Side-chain replacements in a minibinder against a MoaD/ThiS family protein

The target was a MoaD/ThiS family protein from Gammaproteobacteria.

Target sequence: MIPRPVEITVKLFATLRDFLPEDAKFHAFKVEVSADDSPQEVLDRFNVPRAMSHLVLLNGVYLSLTEREKALFRDGDTLSVWPPVAGG

Starting sequence of the 92-residue minibinder: DEEDELWSIISKKAKILGINLADVLEEAEDGSESIKEILKRKMKESKNYKKRKNKLDKLAEKAKDLLNKAGFDRLSTELGKAFIEVIKELRQ

Here is the predicted structure of the unmutated complex.
Amino acid sequence: MIPRPVEITVKLFATLRDFLPEDAKFHAFKVEVSADDSPQEVLDRFNVPRAMSHLVLLNGVYLSLTEREKALFRDGDTLSVWPPVAGG
Amino acid sequence: DEEDELWSIISKKAKILGINLADVLEEAEDGSESIKEILKRKMKESKNYKKRKNKLDKLAEKAKDLLNKAGFDRLSTELGKAFIEVIKELRQ
Repeated sequence: MIPRPVEITVKLFATLRDFLPEDAKFHAFKVEVSADDSPQEVLDRFNVPRAMSHLVLLNGVYLSLTEREKALFRDGDTLSVWPPVAGG
Repeated sequence: DEEDELWSIISKKAKILGINLADVLEEAEDGSESIKEILKRKMKESKNYKKRKNKLDKLAEKAKDLLNKAGFDRLSTELGKAFIEVIKELRQ
């Protein structure tokens, strides 16, 4: 049972595609989470290493390291994550 | 800290310009267009870049200072520089 449930879309890009569940479409999957969950807790749940959660956007807006630890989700939100890109 | 500051500046510039930063990065994923090319196209479509010159110039200077002071990964550097360059090019 999930208290205060909301549905979000999670998108994992570049090498993070390795962490997508089997039912993902392209880079994205929908998941039911608690409105009390933080973005970081959700990413941990899907085994995304914290070192690879480099750029995290909620509805296209950057989340700071502090904001990622806060309960910010609303129903229909999109969480998008990119890993660090090695030099160049 | 410095990385959060840089990305906060980038996100603020995107918001001022009416550009969804996630869309820019998602479109760049397949490599057919560079981040700079995508950003320039979206800025022209938004038509807000001319009205907010002073605010964008201040943010561009802050981003330049950060990029000069600290080492950032390739994505952060590329996107930070792209915003500066595109604003400069469209001002001309």

All structures and effects on binding were computed with a model rather than measured.

The first variant combined Ala22Pro and Glu29Ala in binder helix 2, and its predicted binding outlook was strongly negative against the starting design, the initial baseline. Ala22 had lain at the edge of contact with target Leu57, Gly60, Ser80 and Trp82, while Glu29 had rested against target Phe13 and hydrogen-bonded to the Ala14 backbone. The variant could not be placed reliably on the target. Proline can disrupt a helix and alanine lacks the carboxylate, so either replacement could have been responsible.

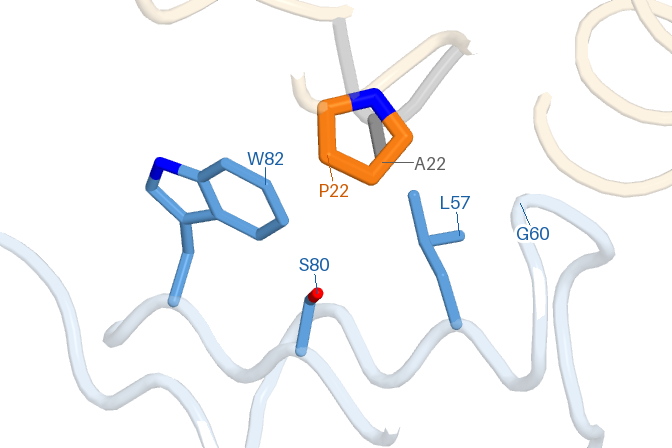
Ala22Pro near target Leu57, Gly60, Ser80 and Trp82, with the old side chain gray, the new one orange and target residues blue. Only one of the repeated predictions is pictured each time, with dashes for its possible hydrogen bonds; the description keeps to bonds found in a majority of the models.

Introducing Leu25Gln into helix 2 gave a large decline in predicted binding. Leucine had packed against target Trp82. Glutamine kept that contact, hydrogen-bonded to the same residue and reached target Phe13, but the binder shifted, and its Glu29 lost hold of target Phe13 and Ala14. This aromatic surface appeared to suit a nonpolar side chain better than an amide.

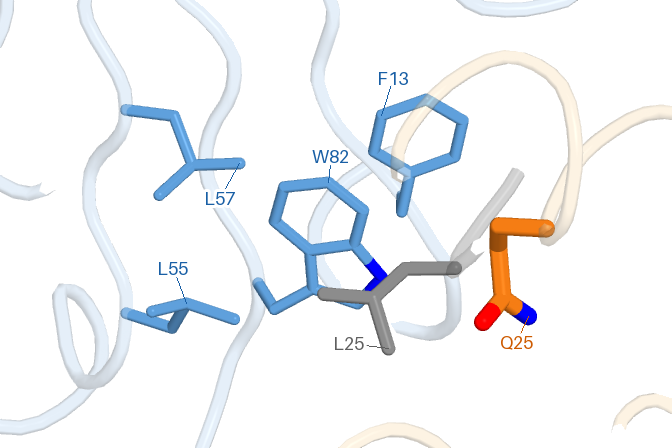
Leu25Gln with target Phe13, Leu55, Leu57 and Trp82.

For Asp4Glu in helix 1 together with Asp73Ser in a loop, the predicted outcome was a gain of affinity, and the pair entered the baseline. Glu4 retained the aspartate's hydrogen bond to target Tyr62 and its packing against Tyr62 and Ser64, and the longer side chain also hydrogen-bonded to the target Leu65 backbone. Ser73 kept a hydrogen bond to target His54 without the earlier packing. Binder Ser11, Lys12 and Lys15 settled against target Val61, while binder Glu3 lost its bond to target His54. The extra reach of glutamate may have helped, but neither replacement was tested alone.

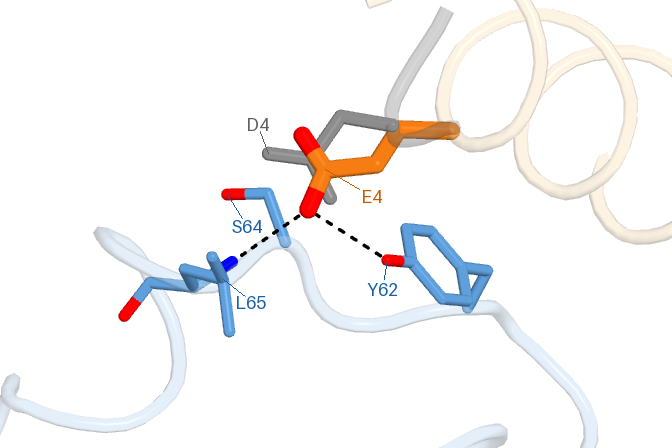
Asp4Glu with target Tyr62, Ser64 and Leu65.

The predicted binding outlook for Asp1Asn was neutral, and it was not kept. Neither residue made a lasting target contact from the binder's N-terminal loop, so the charge there seemed unimportant.

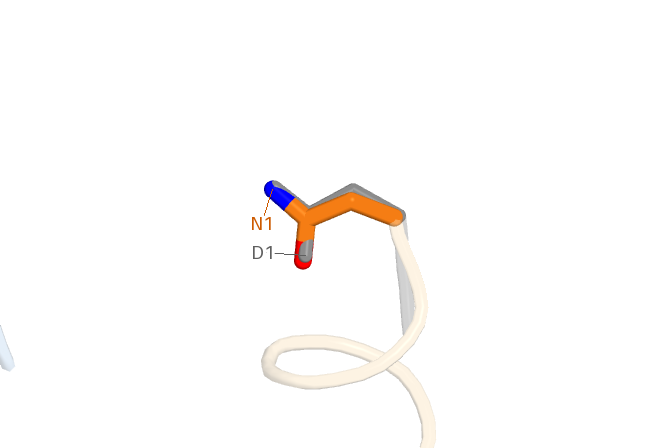
Asp1Asn, with no target residue close enough to draw.

Introducing Ala22Ser into helix 2 lowered predicted binding. In the baseline, alanine packed against target Trp82, whereas serine only grazed that residue and target Leu57, Gly60 and Ser80. Binder Ser11, Lys12 and Lys15 also lost contact with target Val61. A hydroxyl is costly to bury without a partner, which may explain why this largely nonpolar site favored a methyl group.

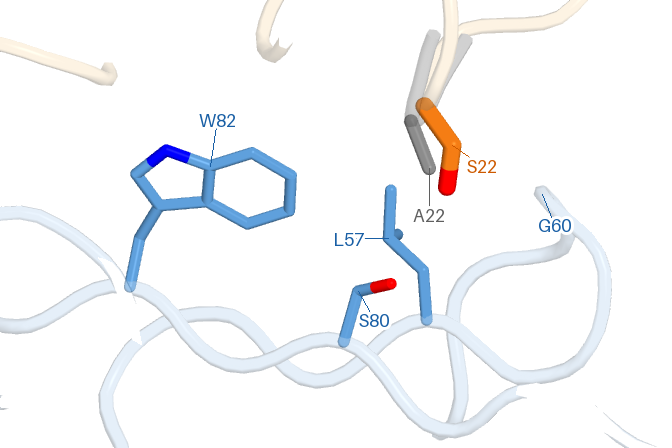
Ala22Ser with target Leu57, Gly60, Ser80 and Trp82.

For Glu26Ile, a turn further along helix 2, the predicted outcome was a loss of affinity. Glutamate had formed a salt bridge with target Lys11 and lain against Phe13 and His27. Isoleucine packed against target Phe13 and Trp82 but could not pair with the lysine. Binder Glu29 also parted from target Phe13 and Ala14, and binder Leu21 from target Leu57. Hydrophobic contact apparently did not make up for the lost charge pair.

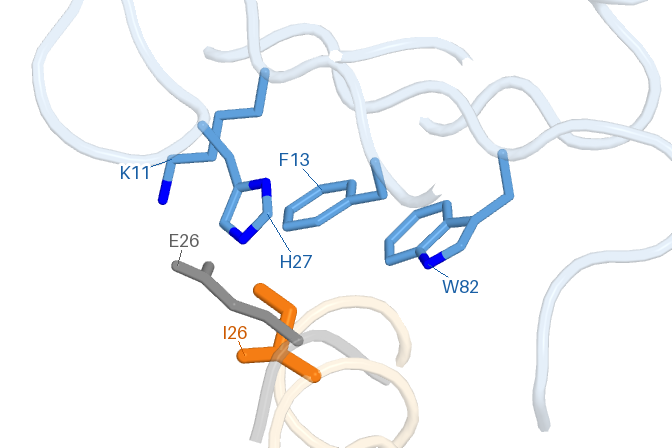
Glu26Ile with target Lys11, Phe13, His27 and Trp82.

Leu75Ile in helix 5 had a neutral outlook for modelled binding and was not carried forward. Leucine had only brushed target Leu55, Trp82 and Val85 in the baseline. Isoleucine packed against Leu55, while binder Leu21 lost its contact with target Leu57. Either aliphatic side chain seemed acceptable here.

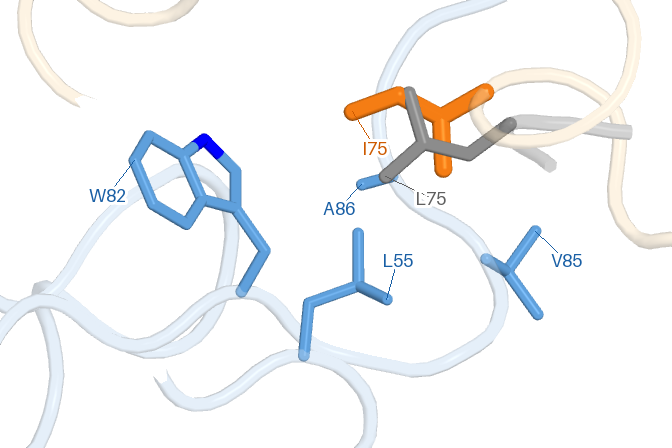
Leu75Ile with target Leu55, Trp82, Val85 and Ala86.

Introducing Leu21Phe into helix 2 produced a decline in computed binding. Leucine had sat against target Leu57, but phenylalanine made only glancing contact with Leu57 and Gly60. Further along the helix, binder Glu29 lost its contacts with target Phe13 and Trp82, and binder Asp30 its hydrogen bond to target His27. The larger, rigid ring may have disturbed the seating of the helix.

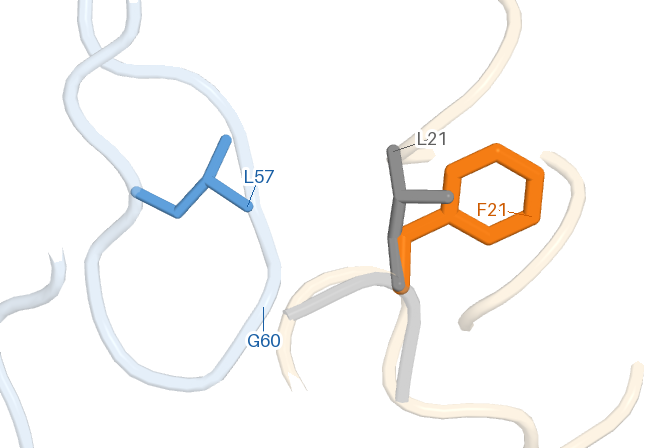
Leu21Phe with target Leu57 and Gly60.

For Arg74Met in helix 5, the predicted outcome was essentially no change in affinity, and the baseline stood. Arginine had skimmed Ala86 and Gly87 in the target's C-terminal tail, and methionine made no persistent contact. The positive charge therefore appeared to contribute little.

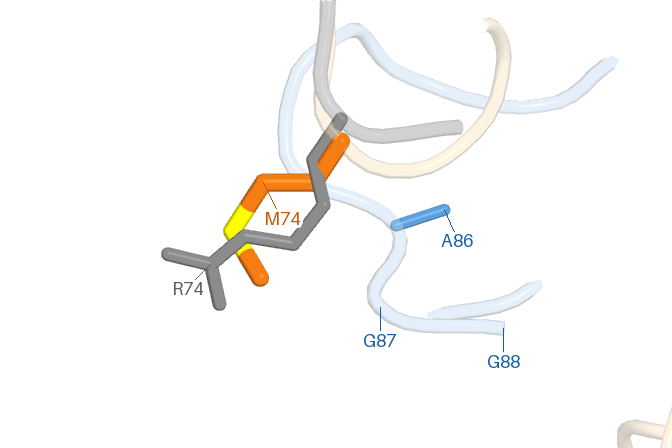
Arg74Met with target Ala86, Gly87 and Gly88.

The predicted binding outlook for Arg74Asn was also neutral, and arginine was retained. The shorter amide lay loosely beside target Val85 through Gly88, much as arginine had beside Ala86 and Gly87. Charged, nonpolar and polar side chains thus fared alike, consistent with a position on the rim of the interface.

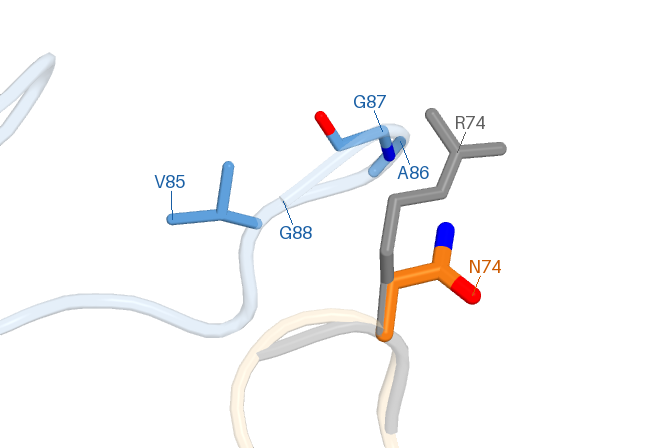
Arg74Asn with target Val85, Ala86, Gly87 and Gly88.

Introducing Ala22Tyr and Leu25Tyr together brought a steep decline in predicted binding. Both original residues had packed against target Trp82 from neighboring turns of helix 2, and with the tyrosines no dependable bound arrangement emerged. The bulky rings probably crowded a closely fitted site, although their separate effects were not resolved.

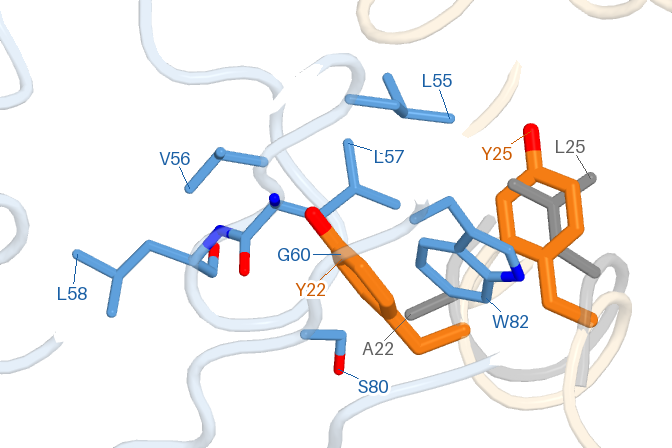
Ala22Tyr and Leu25Tyr laid onto the earlier design's pose, with target Leu55, Leu57, Ser80, Trp82 and their neighbors.

For the loop replacement Ser73Gly, affinity was predicted to stay about the same, and serine remained in the baseline. Serine had hydrogen-bonded to target His54, whereas glycine had no stable target contact. That bond seemed dispensable, perhaps because water can satisfy the same polar groups.

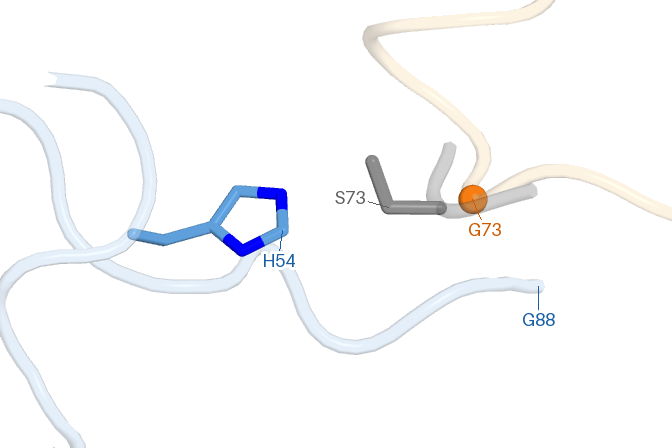
Ser73Gly with target His54 and Gly88.

Ile38Val in helix 3 had a neutral computed binding outlook and was not adopted. Neither side chain engaged the target. Binder Leu75 gained packing against target Leu55 and Trp82, but this brought no evident benefit.

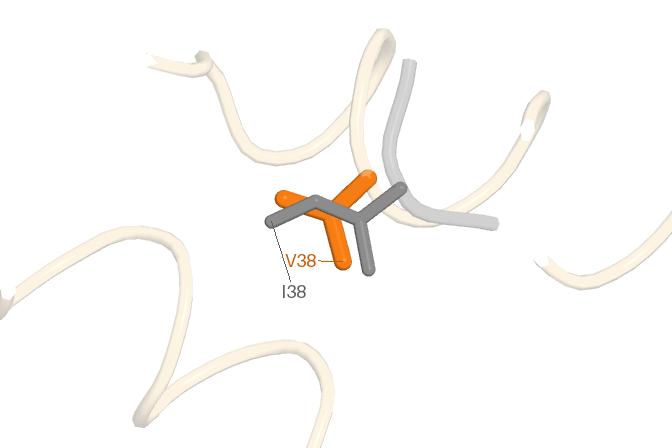
Ile38Val, with no target residue near enough to show.

Introducing Glu26Arg into helix 2 caused a large drop in predicted binding. The baseline glutamate had paired with target Lys11 beside Phe13 and His27, while the arginine variant had no reliable placement on the target. Reversing the charge presumably turned attraction into repulsion. Together with the smaller loss for uncharged isoleucine, this pointed to a preference for an acidic residue.

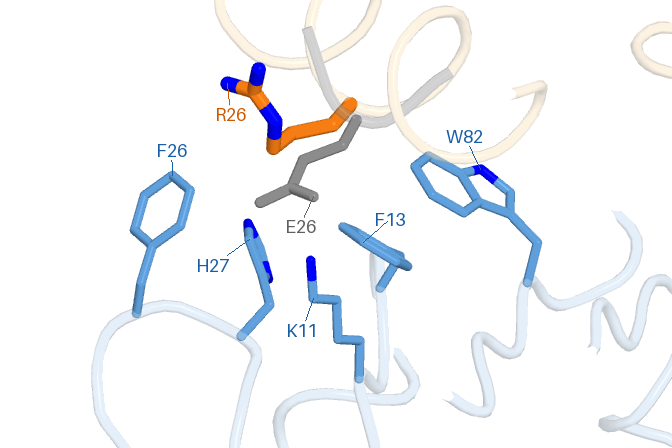
Glu26Arg with target Lys11, Phe13, Phe26, His27 and Trp82.

For Trp7Phe in helix 1, the predicted outcome was a gain of affinity, and this variant became the baseline. Tryptophan had packed against target Leu55 and Tyr62, and phenylalanine kept both while adding His54. Binder Leu75 also came to rest against target Leu55, Trp82 and Ala86, although binder Glu29 gave up a hydrogen bond to Trp82. The smaller ring may have fitted the target's strands more closely while preserving aromatic contact.

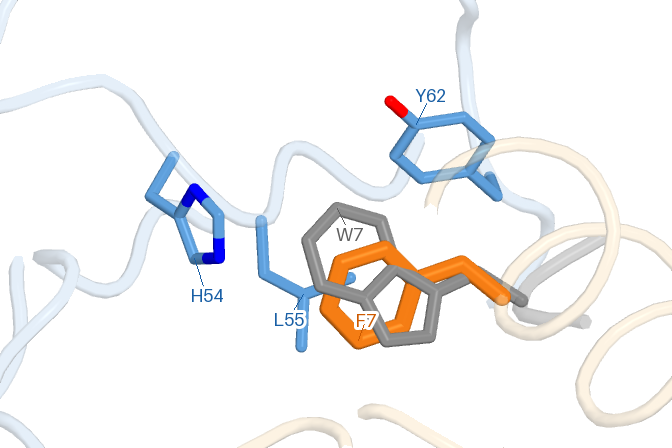
Trp7Phe with target His54, Leu55 and Tyr62.

The predicted binding outlook for Phe7Leu with Ser11His, both in helix 1, was strongly negative. Leucine still met target Leu55 and Tyr62 but no longer His54. Histidine lay against target Val61 and Tyr62 without the hydrogen bond that serine had made to the Tyr62 backbone. Binder Glu4 also lost its bond and packing with Tyr62, despite gaining packing against target Leu65. Losing the ring at position 7, adding bulk at position 11, or both could have unsettled the helix.

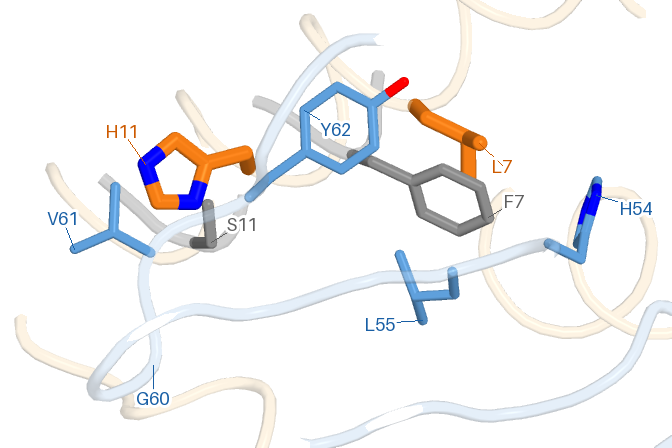
Phe7Leu and Ser11His with target His54, Leu55, Gly60, Val61 and Tyr62.

Introducing Glu3Trp near the start of helix 1 sharply reduced predicted binding. Glutamate had made only marginal contact with target His54, whereas tryptophan packed against His54 and Tyr62. Helix 2 gained contacts too, but binder Leu75 lost target Ala86, and binder Glu78 lost a hydrogen bond to the target Gly88 backbone. These changes did not readily explain so large a decline, and added packing was evidently no guarantee of improvement.

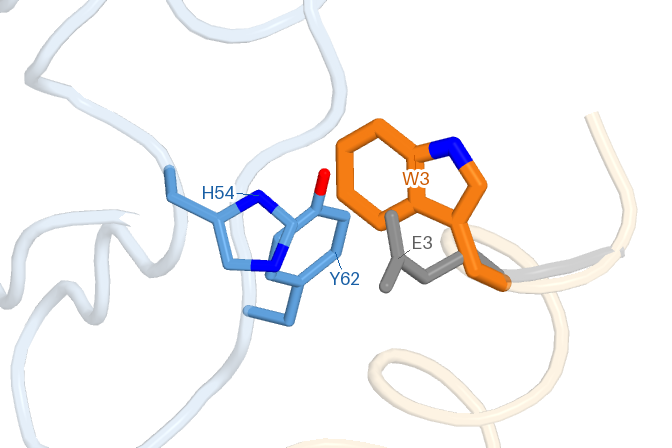
Glu3Trp with target His54 and Tyr62.

For Tyr49Phe in helix 4, the prediction was no appreciable change in affinity, and tyrosine stayed. Neither ring made sustained contact with the target. Binder Glu26 lost its packing against target His27 at no apparent cost.

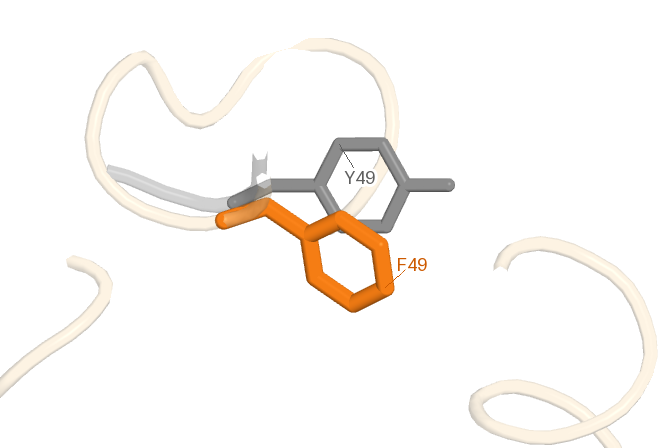
Tyr49Phe, with no target residue within drawing range.

Lys13Gln in helix 1 had a positive predicted binding outlook and was carried forward. Neither lysine nor glutamine held a contact with the target. The replacement removed a positive charge, which might have affected the helix or longer-range electrostatics, but the contacts did not explain the gain.

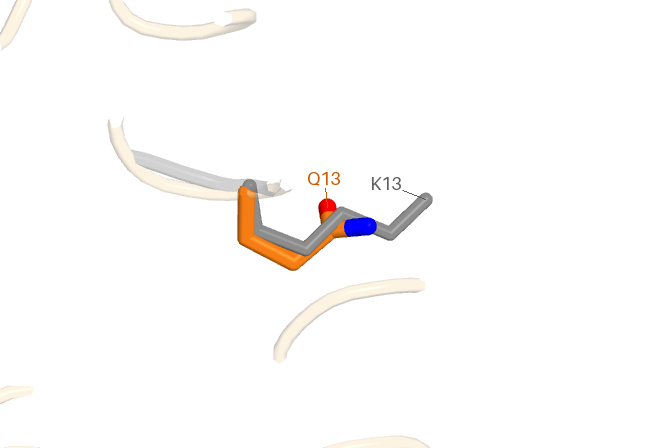
Lys13Gln, with no target residue close enough to appear.

The best design overall carried Asp4Glu, Trp7Phe, Lys13Gln and Asp73Ser. It was predicted to bind far better than the starting design, and its interface was modelled with confidence.

Final sequence: DEEEELFSIISKQAKILGINLADVLEEAEDGSESIKEILKRKMKESKNYKKRKNKLDKLAEKAKDLLNKAGFSRLSTELGKAFIEVIKELRQ

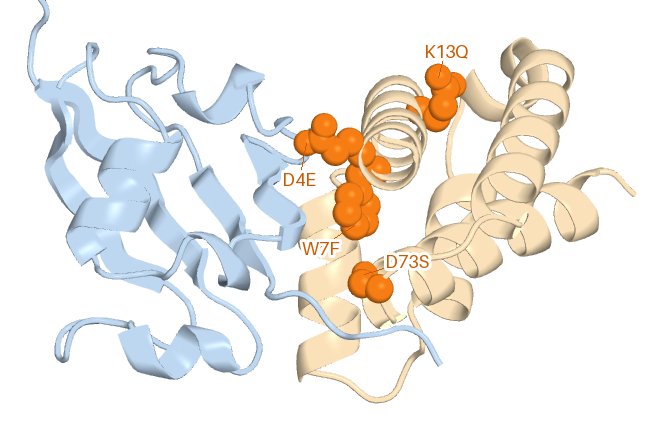
The whole final complex, with the target pale blue, the binder pale orange and the side chains that differ from the start as orange spheres.

Taken together, the predictions favored a binder that engaged this target mainly through helices 1 and 2. On helix 1, they preferred phenylalanine to tryptophan at position 7, against target His54, Leu55 and Tyr62. The favored arrangement also included Glu4 reaching target Tyr62 and the Leu65 backbone, a small Ser11 bonding to the Tyr62 backbone, and Lys12 and Lys15 against target Val61, although their individual contributions were not isolated. Glutamine was preferred to lysine at position 13 without any direct contact.

On helix 2, the predictions favored aliphatic Leu21, Ala22 and Leu25 over target Leu57 and Trp82, and acidic Glu26 opposite target Lys11, with binder Glu29 and Asp30 extending the interface over the target's Phe13 and His27 loops. Binder position 75 accepted leucine or isoleucine near target Leu55, and positions 73 and 74 were tolerant. The changes to avoid, on these predictions, were polar side chains at 22 or 25, large rings at 3 or 21, and removal or reversal of the charge at 26, along with the pairs Ala22Pro with Glu29Ala, Ala22Tyr with Leu25Tyr, and Phe7Leu with Ser11His.